# Editing a minibinder against a bacterial macro domain-containing protein

The target was a bacterial macro domain-containing protein.

Target sequence: MSATIADITTLDVDAIVNAANESLAPGGGVCGAIHRAAGPELARACRECAPCPAGEARITPGYRLPAQYVIHAVGPVWRGGASGEPELLSSAYRTSMRLAAEHGLRSVAFPAISAGIFGYPLSDATRIAVDSVKAALERGTSISSVVFACFSDEVLAAYRAAGVTG

Starting binder sequence: SAERRFERGLRRFERAFRRELPDIPEADAILEEYKRRFERHYREEERHGLPFVPMEGDIQQLISAGRDILAQ

Predicted complex (target, then binder):
């Protein structure tokens, strides 16, 4: 596992993960950037597999992205922590890793799911991300490379604090 | 301009929020927290050339969460 400042839409990995909403519609932020870079066929493919409840994920082609696939993972909106948010966030990572493995993929890049406008506290969200991805890697998988793509130093520092050294 | 699109999106969000949730101090606090998130993300993403605009799918999920918070 590694963490780096990067625009996830430019990464040459087998799949990038989209921090999606439940309708799988183009959103703001990273979601908007992914849709813009992939082109309009991405939104059409998303409509074919929507809705996607929090904790679940869907996979589509990457279209005009360098990545071969996009995994649309839906994390929870933060409600204070007593509404099952930790398990929903963990499930979004676990399901993403499962879909990537089912497709024989070797490399995956993640954004900080739910930690933007969905409001998951950043330190908690990155710890869940690291723990969930580590557990998925330990189960034996085709995936040999996971990158946490960070758009800011604050996000990178949170992954460092969660134990990501690469 | 990106700023004008962001401001329109923020106003659209605030109007939707006020339609769906009661006009009480607890809801005001939730709205102000959401507005801070939108503003922070606009500033961060504009700095990186990725202008953020509040979008309908995200707006509806935030409002749904706001209702759940008030019910706690």
């Amino acid at each position: 596992m590694s963490a780096t400042i990067a625009d996830i839409t430019t990464l040459d990995v087998d799949a990038i993960v989209n921090a999606a909403n439940e309708s799988l519609a183009p959103g703001g932020g990273v979601c908007g950037a992914i849709h813009r870079a992939a082109g309009p066929e991405l939104a059409r493919a998303c409509r074919e597999c929507a809705p996607c409840p929090a904790g679940e994920a869907r996979i589509t082609p990457g279209y005009r992205l360098p990545a071969q696939y996009v995994i649309h993972a839906v994390g929870p909106v933060w409600r204070g922590g007593a509404s099952g948010e930790p398990e929903l966030l963990s499930s979004a990572y676990r399901t993403s890793m499962r879909l990537a493995a089912e497709h024989g993929l070797r490399s995956v890049a993640f954004p900080a799911i739910s930690a933007g406008i969905f409001g998951y506290p950043l330190s908690d969200a990155t710890r869940i991300a690291v723990d969930s991805v580590k557990a998925a890697l330990e189960r034996g998988t085709s995936i040999s490379s996971v990158v946490f793509a960070c758009f800011s130093d604050e996000v990178l520092a949170a992954y460092r604090a969660a134990g990501v050294t690469g | 301009s990106a700023e004008r699109r962001f401001e329109r999106g923020l106003r659209r969000f605030e109007r939707a929020f006020r339609r769906e949730l009661p006009d009480i101090p607890e809801a005001d606090a939730i709205l102000e927290e959401y507005k801070r998130r939108f503003e922070r993300h606009y500033r961060e993403e504009e700095r990186h050339g990725l202008p953020f605009v509040p979008m309908e799918g995200d707006i509806q999920q935030l409002i749904s969460a706001g209702r759940d918070i008030l019910a706690q």

All structures and binding outcomes described here were predicted by computation, and none was measured in an experiment.

## Step 1: D58Q, L62W and Q72W

The combined edits D58Q, L62W and Q72W ranked far worse than the starting design, which remained the parent, the best design so far. In the binder's third helix, D58 had hydrogen-bonded to target N21 and the backbone of G28, and both D58 and L62 had rested against target I117. Binder Q72, at the chain's end, had only grazed the target. The edited binder could not be placed reliably, so its contacts were unknown and no single edit could be blamed.

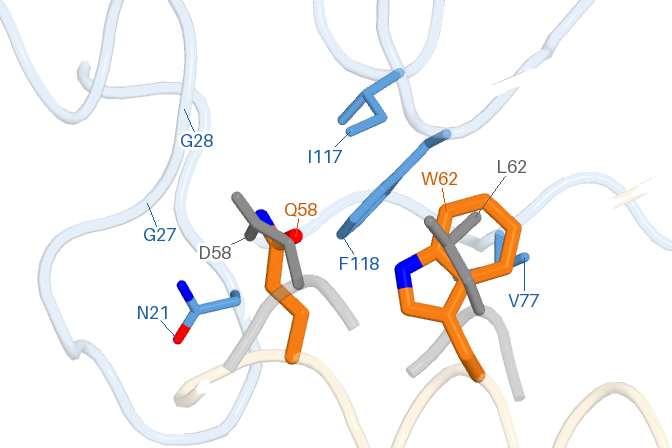
D58Q and L62W near target N21, G28, I117 and F118, with old side chains in gray, new ones in orange and target residues in blue. Throughout, dashed lines are the polar contacts of just the one model drawn; the text counts only contacts that most of the models share.

## Step 2: Q61R

Predicted affinity decreased sharply with Q61R. The third-helix glutamine had fitted against target N21, E22 and F118 and hydrogen-bonded to the E22 backbone. Arginine formed a salt bridge with E22 and touched target V77, but gave up that hydrogen bond and brought its positive charge near target R79. Binder D58 also lost its bond to target N21. The new salt bridge apparently could not repay the disturbed hydrogen bonds and the repulsion.

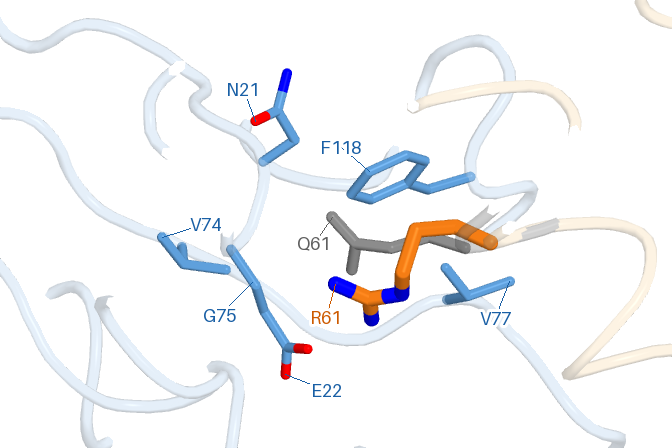
Q61R with target N21, E22, V77 and F118.

## Step 3: H41M

H41M ranked about level with the parent and was not kept. From the second helix, methionine lay against target G116 and I117 just as histidine had. This suggested that covering the patch mattered more than the polar ring itself.

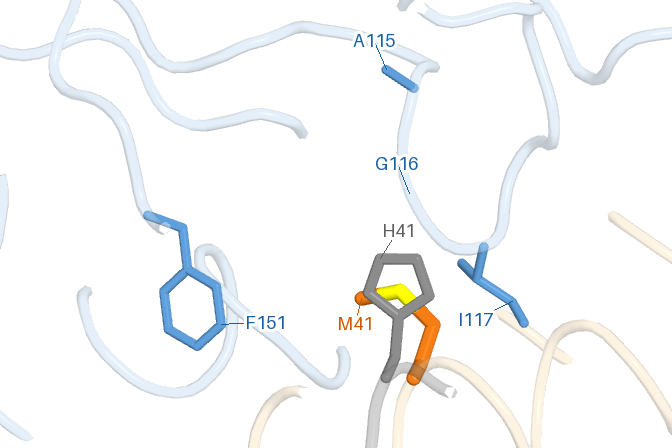
H41M beside target A115, G116, I117 and F151.

## Step 4: A65V

With A65V, predicted affinity hardly moved, and alanine stayed. This third-helix position had touched target V77 and R79, whereas valine touched only V77. Elsewhere, binder L62 gained contact with V77, binder D68 stopped packing against R79, and binder R37 moved its hydrogen bond from the backbone of target I117 to that of W78. The gains and losses may have cancelled.

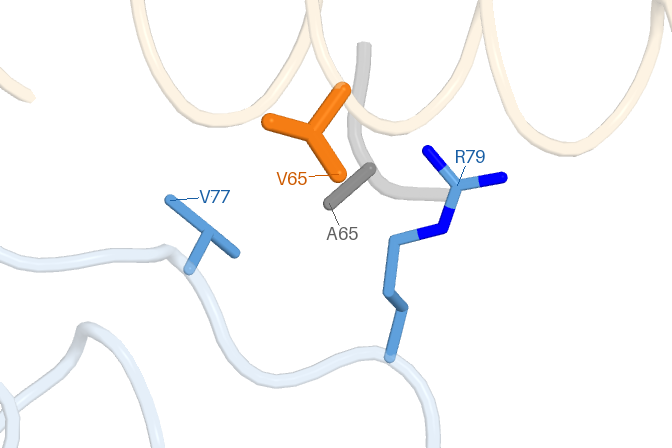
A65V next to target V77 and R79.

## Step 5: V53Q

The edit V53Q left the ranking essentially unchanged and was set aside. Both side chains at this binder loop position only brushed target G28, so exchanging a hydrophobic group for a polar one probably had little to act on.

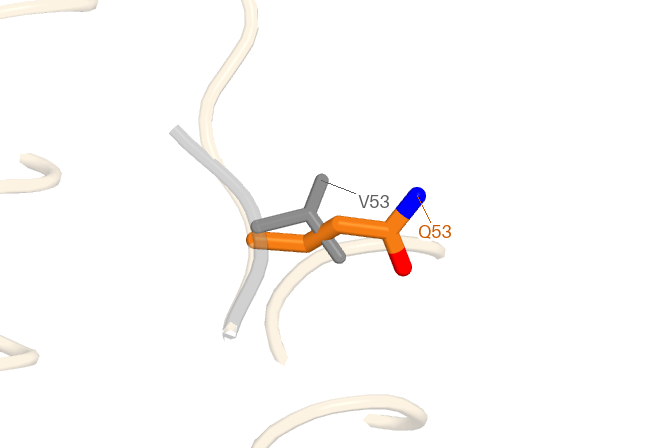
V53Q, with no target residue near enough to be drawn.

## Step 6: R37P

R37P ranked worse than the parent. The second-helix arginine had hydrogen-bonded to the backbone of target I117 and packed against I117 and G119. Proline kept only the I117 packing, and contacts shifted across the interface, some gained and others lost. Proline cannot donate a hydrogen bond and tends to distort helices, and either property could have contributed.

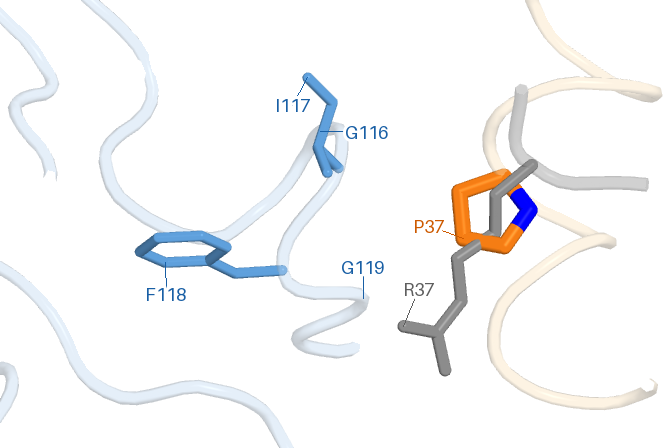
R37P alongside target G116, I117, F118 and G119.

## Step 7: F52D, M55L and L62W

Together, F52D, M55L and L62W caused a large decrease in predicted affinity. In the binder's loop, F52 had covered target G28, G29 and I117, whereas aspartate made only a hydrogen bond from its backbone to target R36. Binder L55 lost methionine's contact with target G27. Binder W62 reached target V77, I117 and F118, but binder R37 and D58 came away from I117. Disrupted packing around I117 was a plausible cause, though the three edits could not be separated.

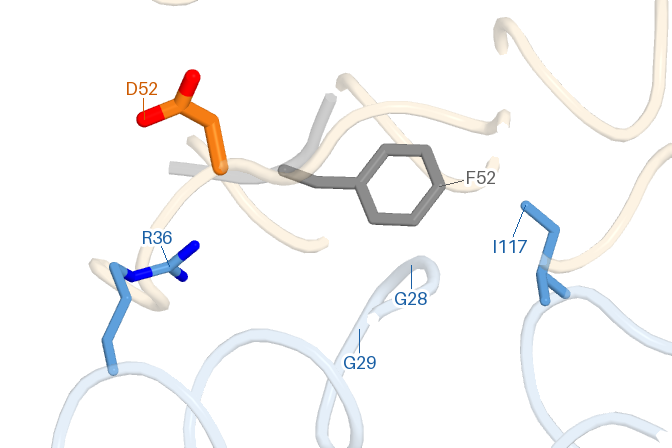
F52D with target G28, G29, R36 and I117.

## Step 8: D68Q

The design carrying D68Q ranked worse. The third-helix aspartate had formed a salt bridge with target R79. Glutamine still lay against R79 and hydrogen-bonded to it, but carried no charge. In this parent, a neutral hydrogen bond seemed an incomplete substitute for the charge pair.

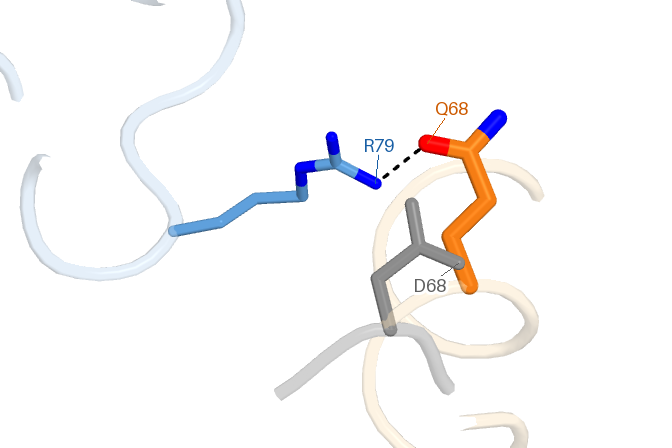
D68Q beside target R79.

## Step 9: L50V

L50V made no appreciable difference to predicted affinity, so leucine remained. In the binder's loop, leucine had scarcely reached target A33, while valine settled against target G29. That added contact was evidently too modest to register.

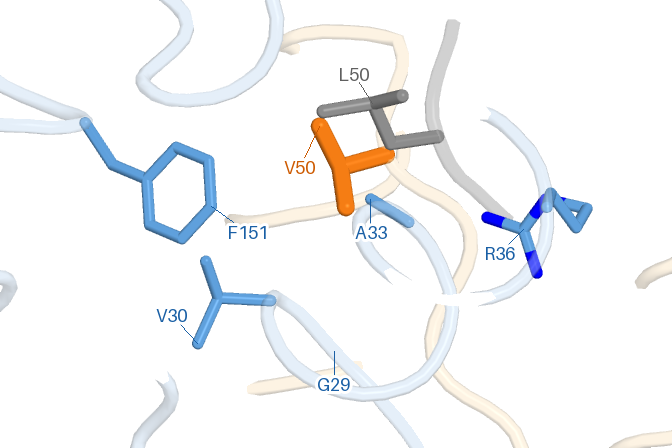
L50V near target G29, V30, A33 and F151.

## Step 10: F38L

F38L ranked far better, and this design became the parent. Both side chains packed from the second helix against target I117, so the direct contact did not explain the gain.

The changes lay elsewhere. Binder R37 left target I117 and hydrogen-bonded to the backbone of W78, binder G57 gained a backbone-to-backbone hydrogen bond with target P26, and binder D58 met target G27. Binder H48 lost contact with target F151. The smaller leucine may have let the binder settle more closely against the target's glycine-rich loop. The R37 switch alone was an unlikely cause, since it had also occurred in step 4 without benefit.

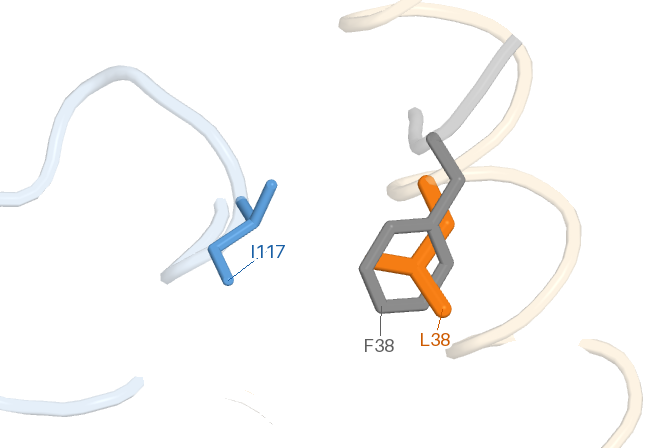
F38L next to target I117.

## Step 11: D68E

Predicted affinity held steady with D68E, which was not carried forward. In the new parent, binder D68 was only marginally in touch with target R79, and the longer glutamate restored the salt bridge. Read alongside step 8, this suggested that the value of the charge pair depended on how the rest of the binder sat.

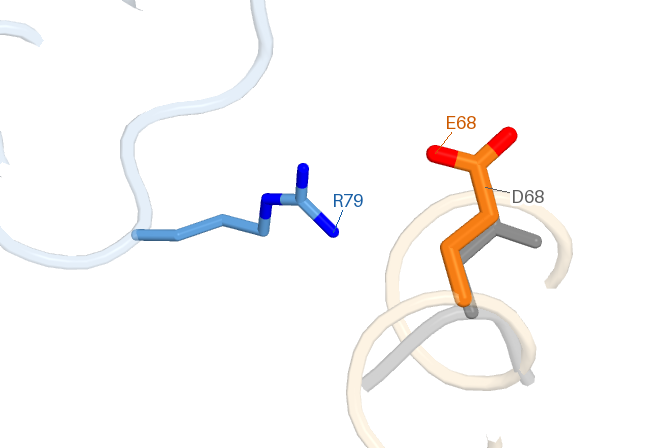
D68E with target R79.

## Step 12: A65D

A65D ranked about the same as the parent and was dropped. Aspartate preserved the contact with target V77 and added a salt bridge to target R79, while binder Q61 gained a hydrogen bond to target E22. The cost of stripping water from a charged group may have offset these additions.

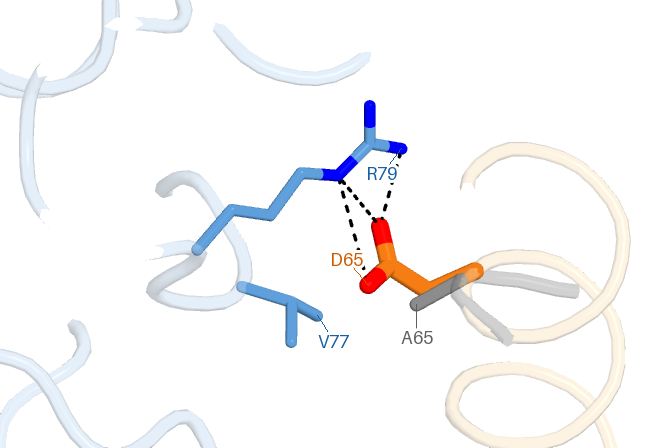
A65D beside target V77 and R79.

## Step 13: H48N

Predicted affinity increased with H48N, which joined F38L in the parent. Late in the second helix, histidine had been touching target S152, and asparagine touched both S152 and F151. The smaller polar side chain probably fitted this edge of the site more comfortably, recovering the F151 contact lost in step 10.

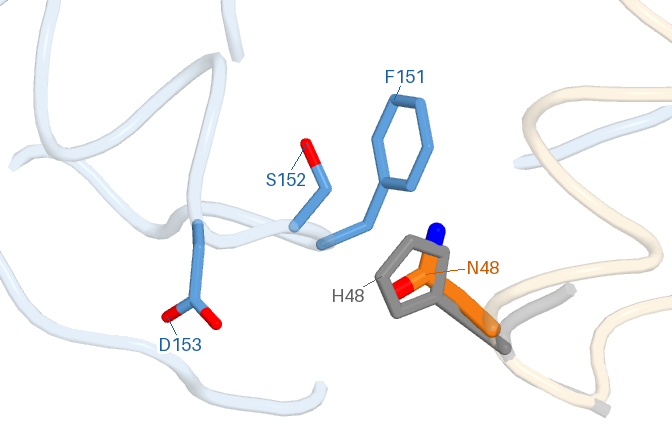
H48N near target F151, S152 and D153.

## Step 14: M55E

M55E brought no real change in rank, and methionine was retained. Either side chain lay against target G27 from the binder's loop. The position appeared to tolerate a negative charge when that contact was preserved.

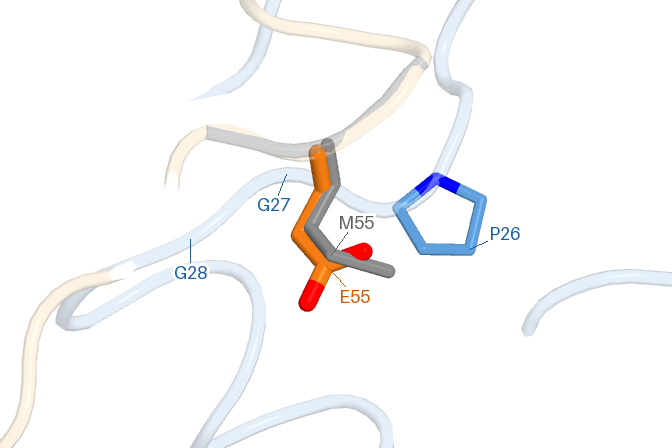
M55E alongside target P26, G27 and G28.

## Step 15: E45M, D68R and Q72D

The combination of E45M, D68R and Q72D ranked better, and all three edits passed into the parent. In the second helix, M45 kept glutamate's contact with target F151 and also reached target G29. Binder positions 68 and 72 had only skimmed the target, but now R68 formed a salt bridge with target E22 and D72 formed one with target R79. Binder Q61 also gained a hydrogen bond to E22. Broader nonpolar packing and complementary charges could both have helped, but no edit was tested alone.

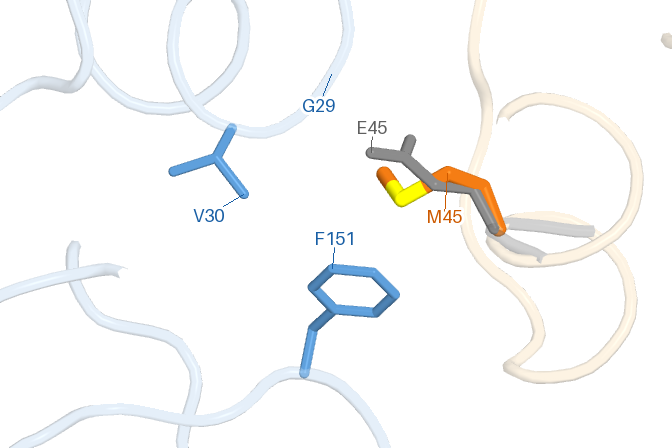
E45M with target G29, V30 and F151.

## Step 16: F52D

Made on its own, F52D decreased predicted affinity. Aspartate still touched target G28 and hydrogen-bonded to the backbone of G29, but lacked the ring's packing against G29 and I117. Binder H41 and L50 also lost target F151, and binder M45 lost target G29. The phenylalanine thus seemed to support neighbouring contacts as well as its own.

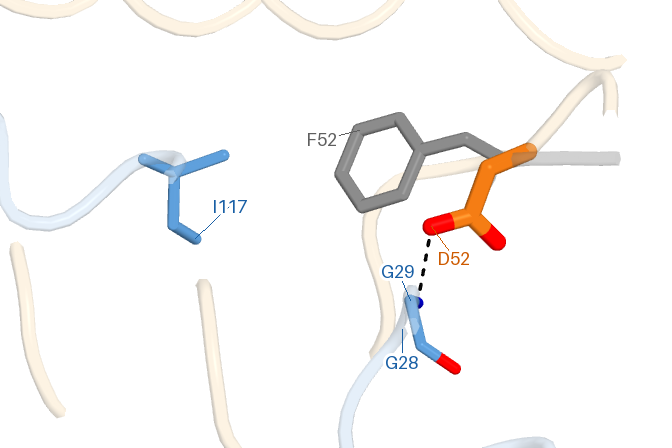
F52D beside target G28, G29 and I117.

## Step 17: L50F, A65L and R68K

With L50F, A65L and R68K, the design ranked far worse than the parent. Binder F50 touched target F151 as leucine had, and binder L65 reached target R79 in addition to V77. Lysine at binder position 68 kept the positive charge but lost the salt bridge to target E22. That loss, or crowding from the two larger side chains, might have been responsible, but their effects could not be told apart.

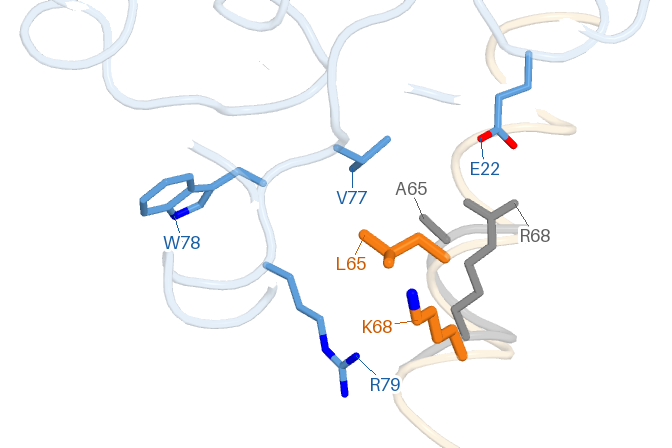
A65L and R68K near target E22, V77, W78 and R79.

## Step 18: F52R

F52R produced a steep decrease in predicted affinity. Arginine found no lasting partner where phenylalanine had covered target G28, G29 and I117. Binder H41 also lost target F151, and binder Q61 lost a hydrogen bond to target E22. With both charges now disfavored here, the likeliest reading was that this patch preferred a broad hydrophobic side chain.

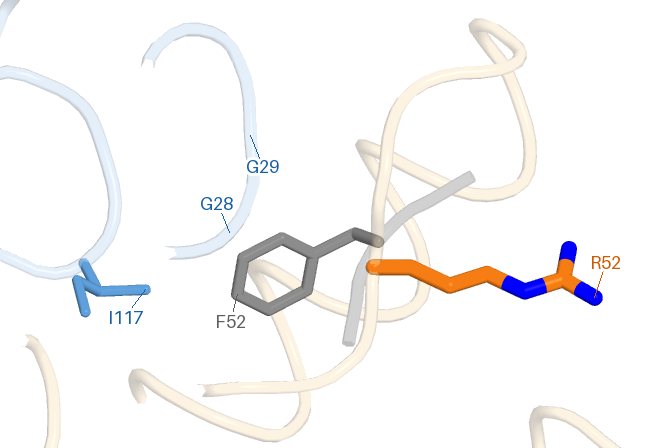
F52R with target G28, G29 and I117.

## Step 19: E44D

The ranking was practically unaltered by E44D, and the parent stood. Both acids packed from the second helix against target F151 and sat near the negatively charged target E154. Shortening the side chain neither removed the contact nor separated the like charges.

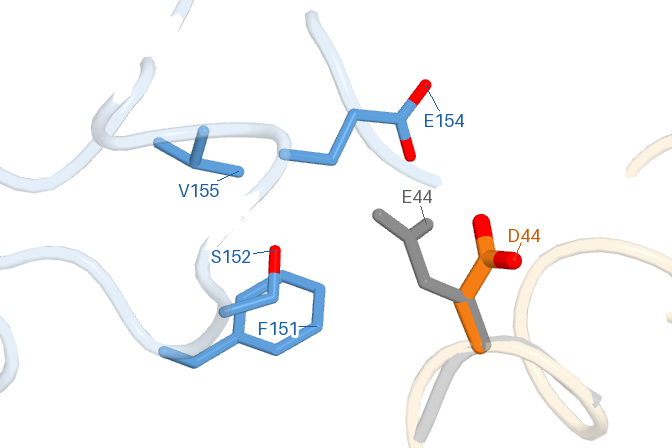
E44D near target F151, S152, E154 and V155.

## The resulting design

The best design overall came from step 15 and carried F38L, E45M, H48N, D68R and Q72D. It ranked far better than the start, and its interface was predicted with confidence.

Final binder sequence: SAERRFERGLRRFERAFRRELPDIPEADAILEEYKRRLERHYREMERNGLPFVPMEGDIQQLISAGRRILAD

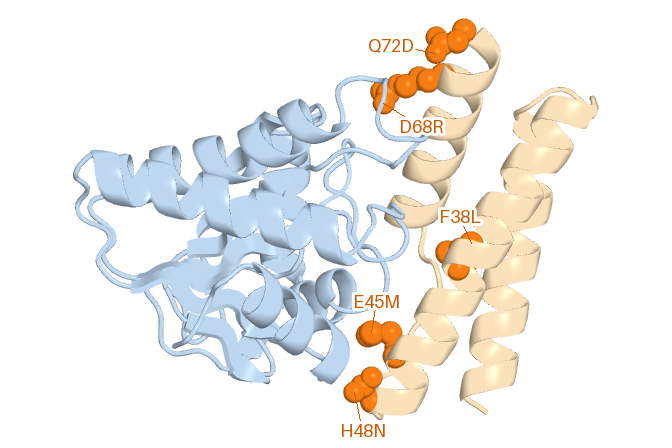
The whole final complex, with the target in pale blue, the binder in pale orange and side chains that differ from the start as orange spheres.

## What the predictions favored

The predictions favored hydrophobic cover for target I117 and the glycine-rich loop at G27 to G29. Binder F52 spanned the two, and leucine in place of phenylalanine at binder position 38 gave the largest gain from a single edit, so fit appeared to matter more than bulk. Around target F151 and S152, asparagine was preferred to histidine at binder position 48, and M45 belonged to a favorable combination.

Polar residues completed the modelled interface. Binder R37 hydrogen-bonded to the target backbone at W78 and F118, binder G57 and D58 to the backbone at P26 and G28, and binder Q61 to target E22. Binder R68 and D72 supplied opposite charges for target E22 and R79, although their benefit was seen only together with M45. The single edits at binder positions 41, 44, 50, 53, 55 and 65 made little difference.

The predictions argued against a charged residue at binder position 52, proline at 37 and arginine at 61. Tryptophan at 62 appeared only in combinations that ranked far worse, which left it suspect but untested alone. An extra salt bridge did not by itself ensure a better rank, and new polar contacts were poor trades when they displaced existing packing and hydrogen bonds.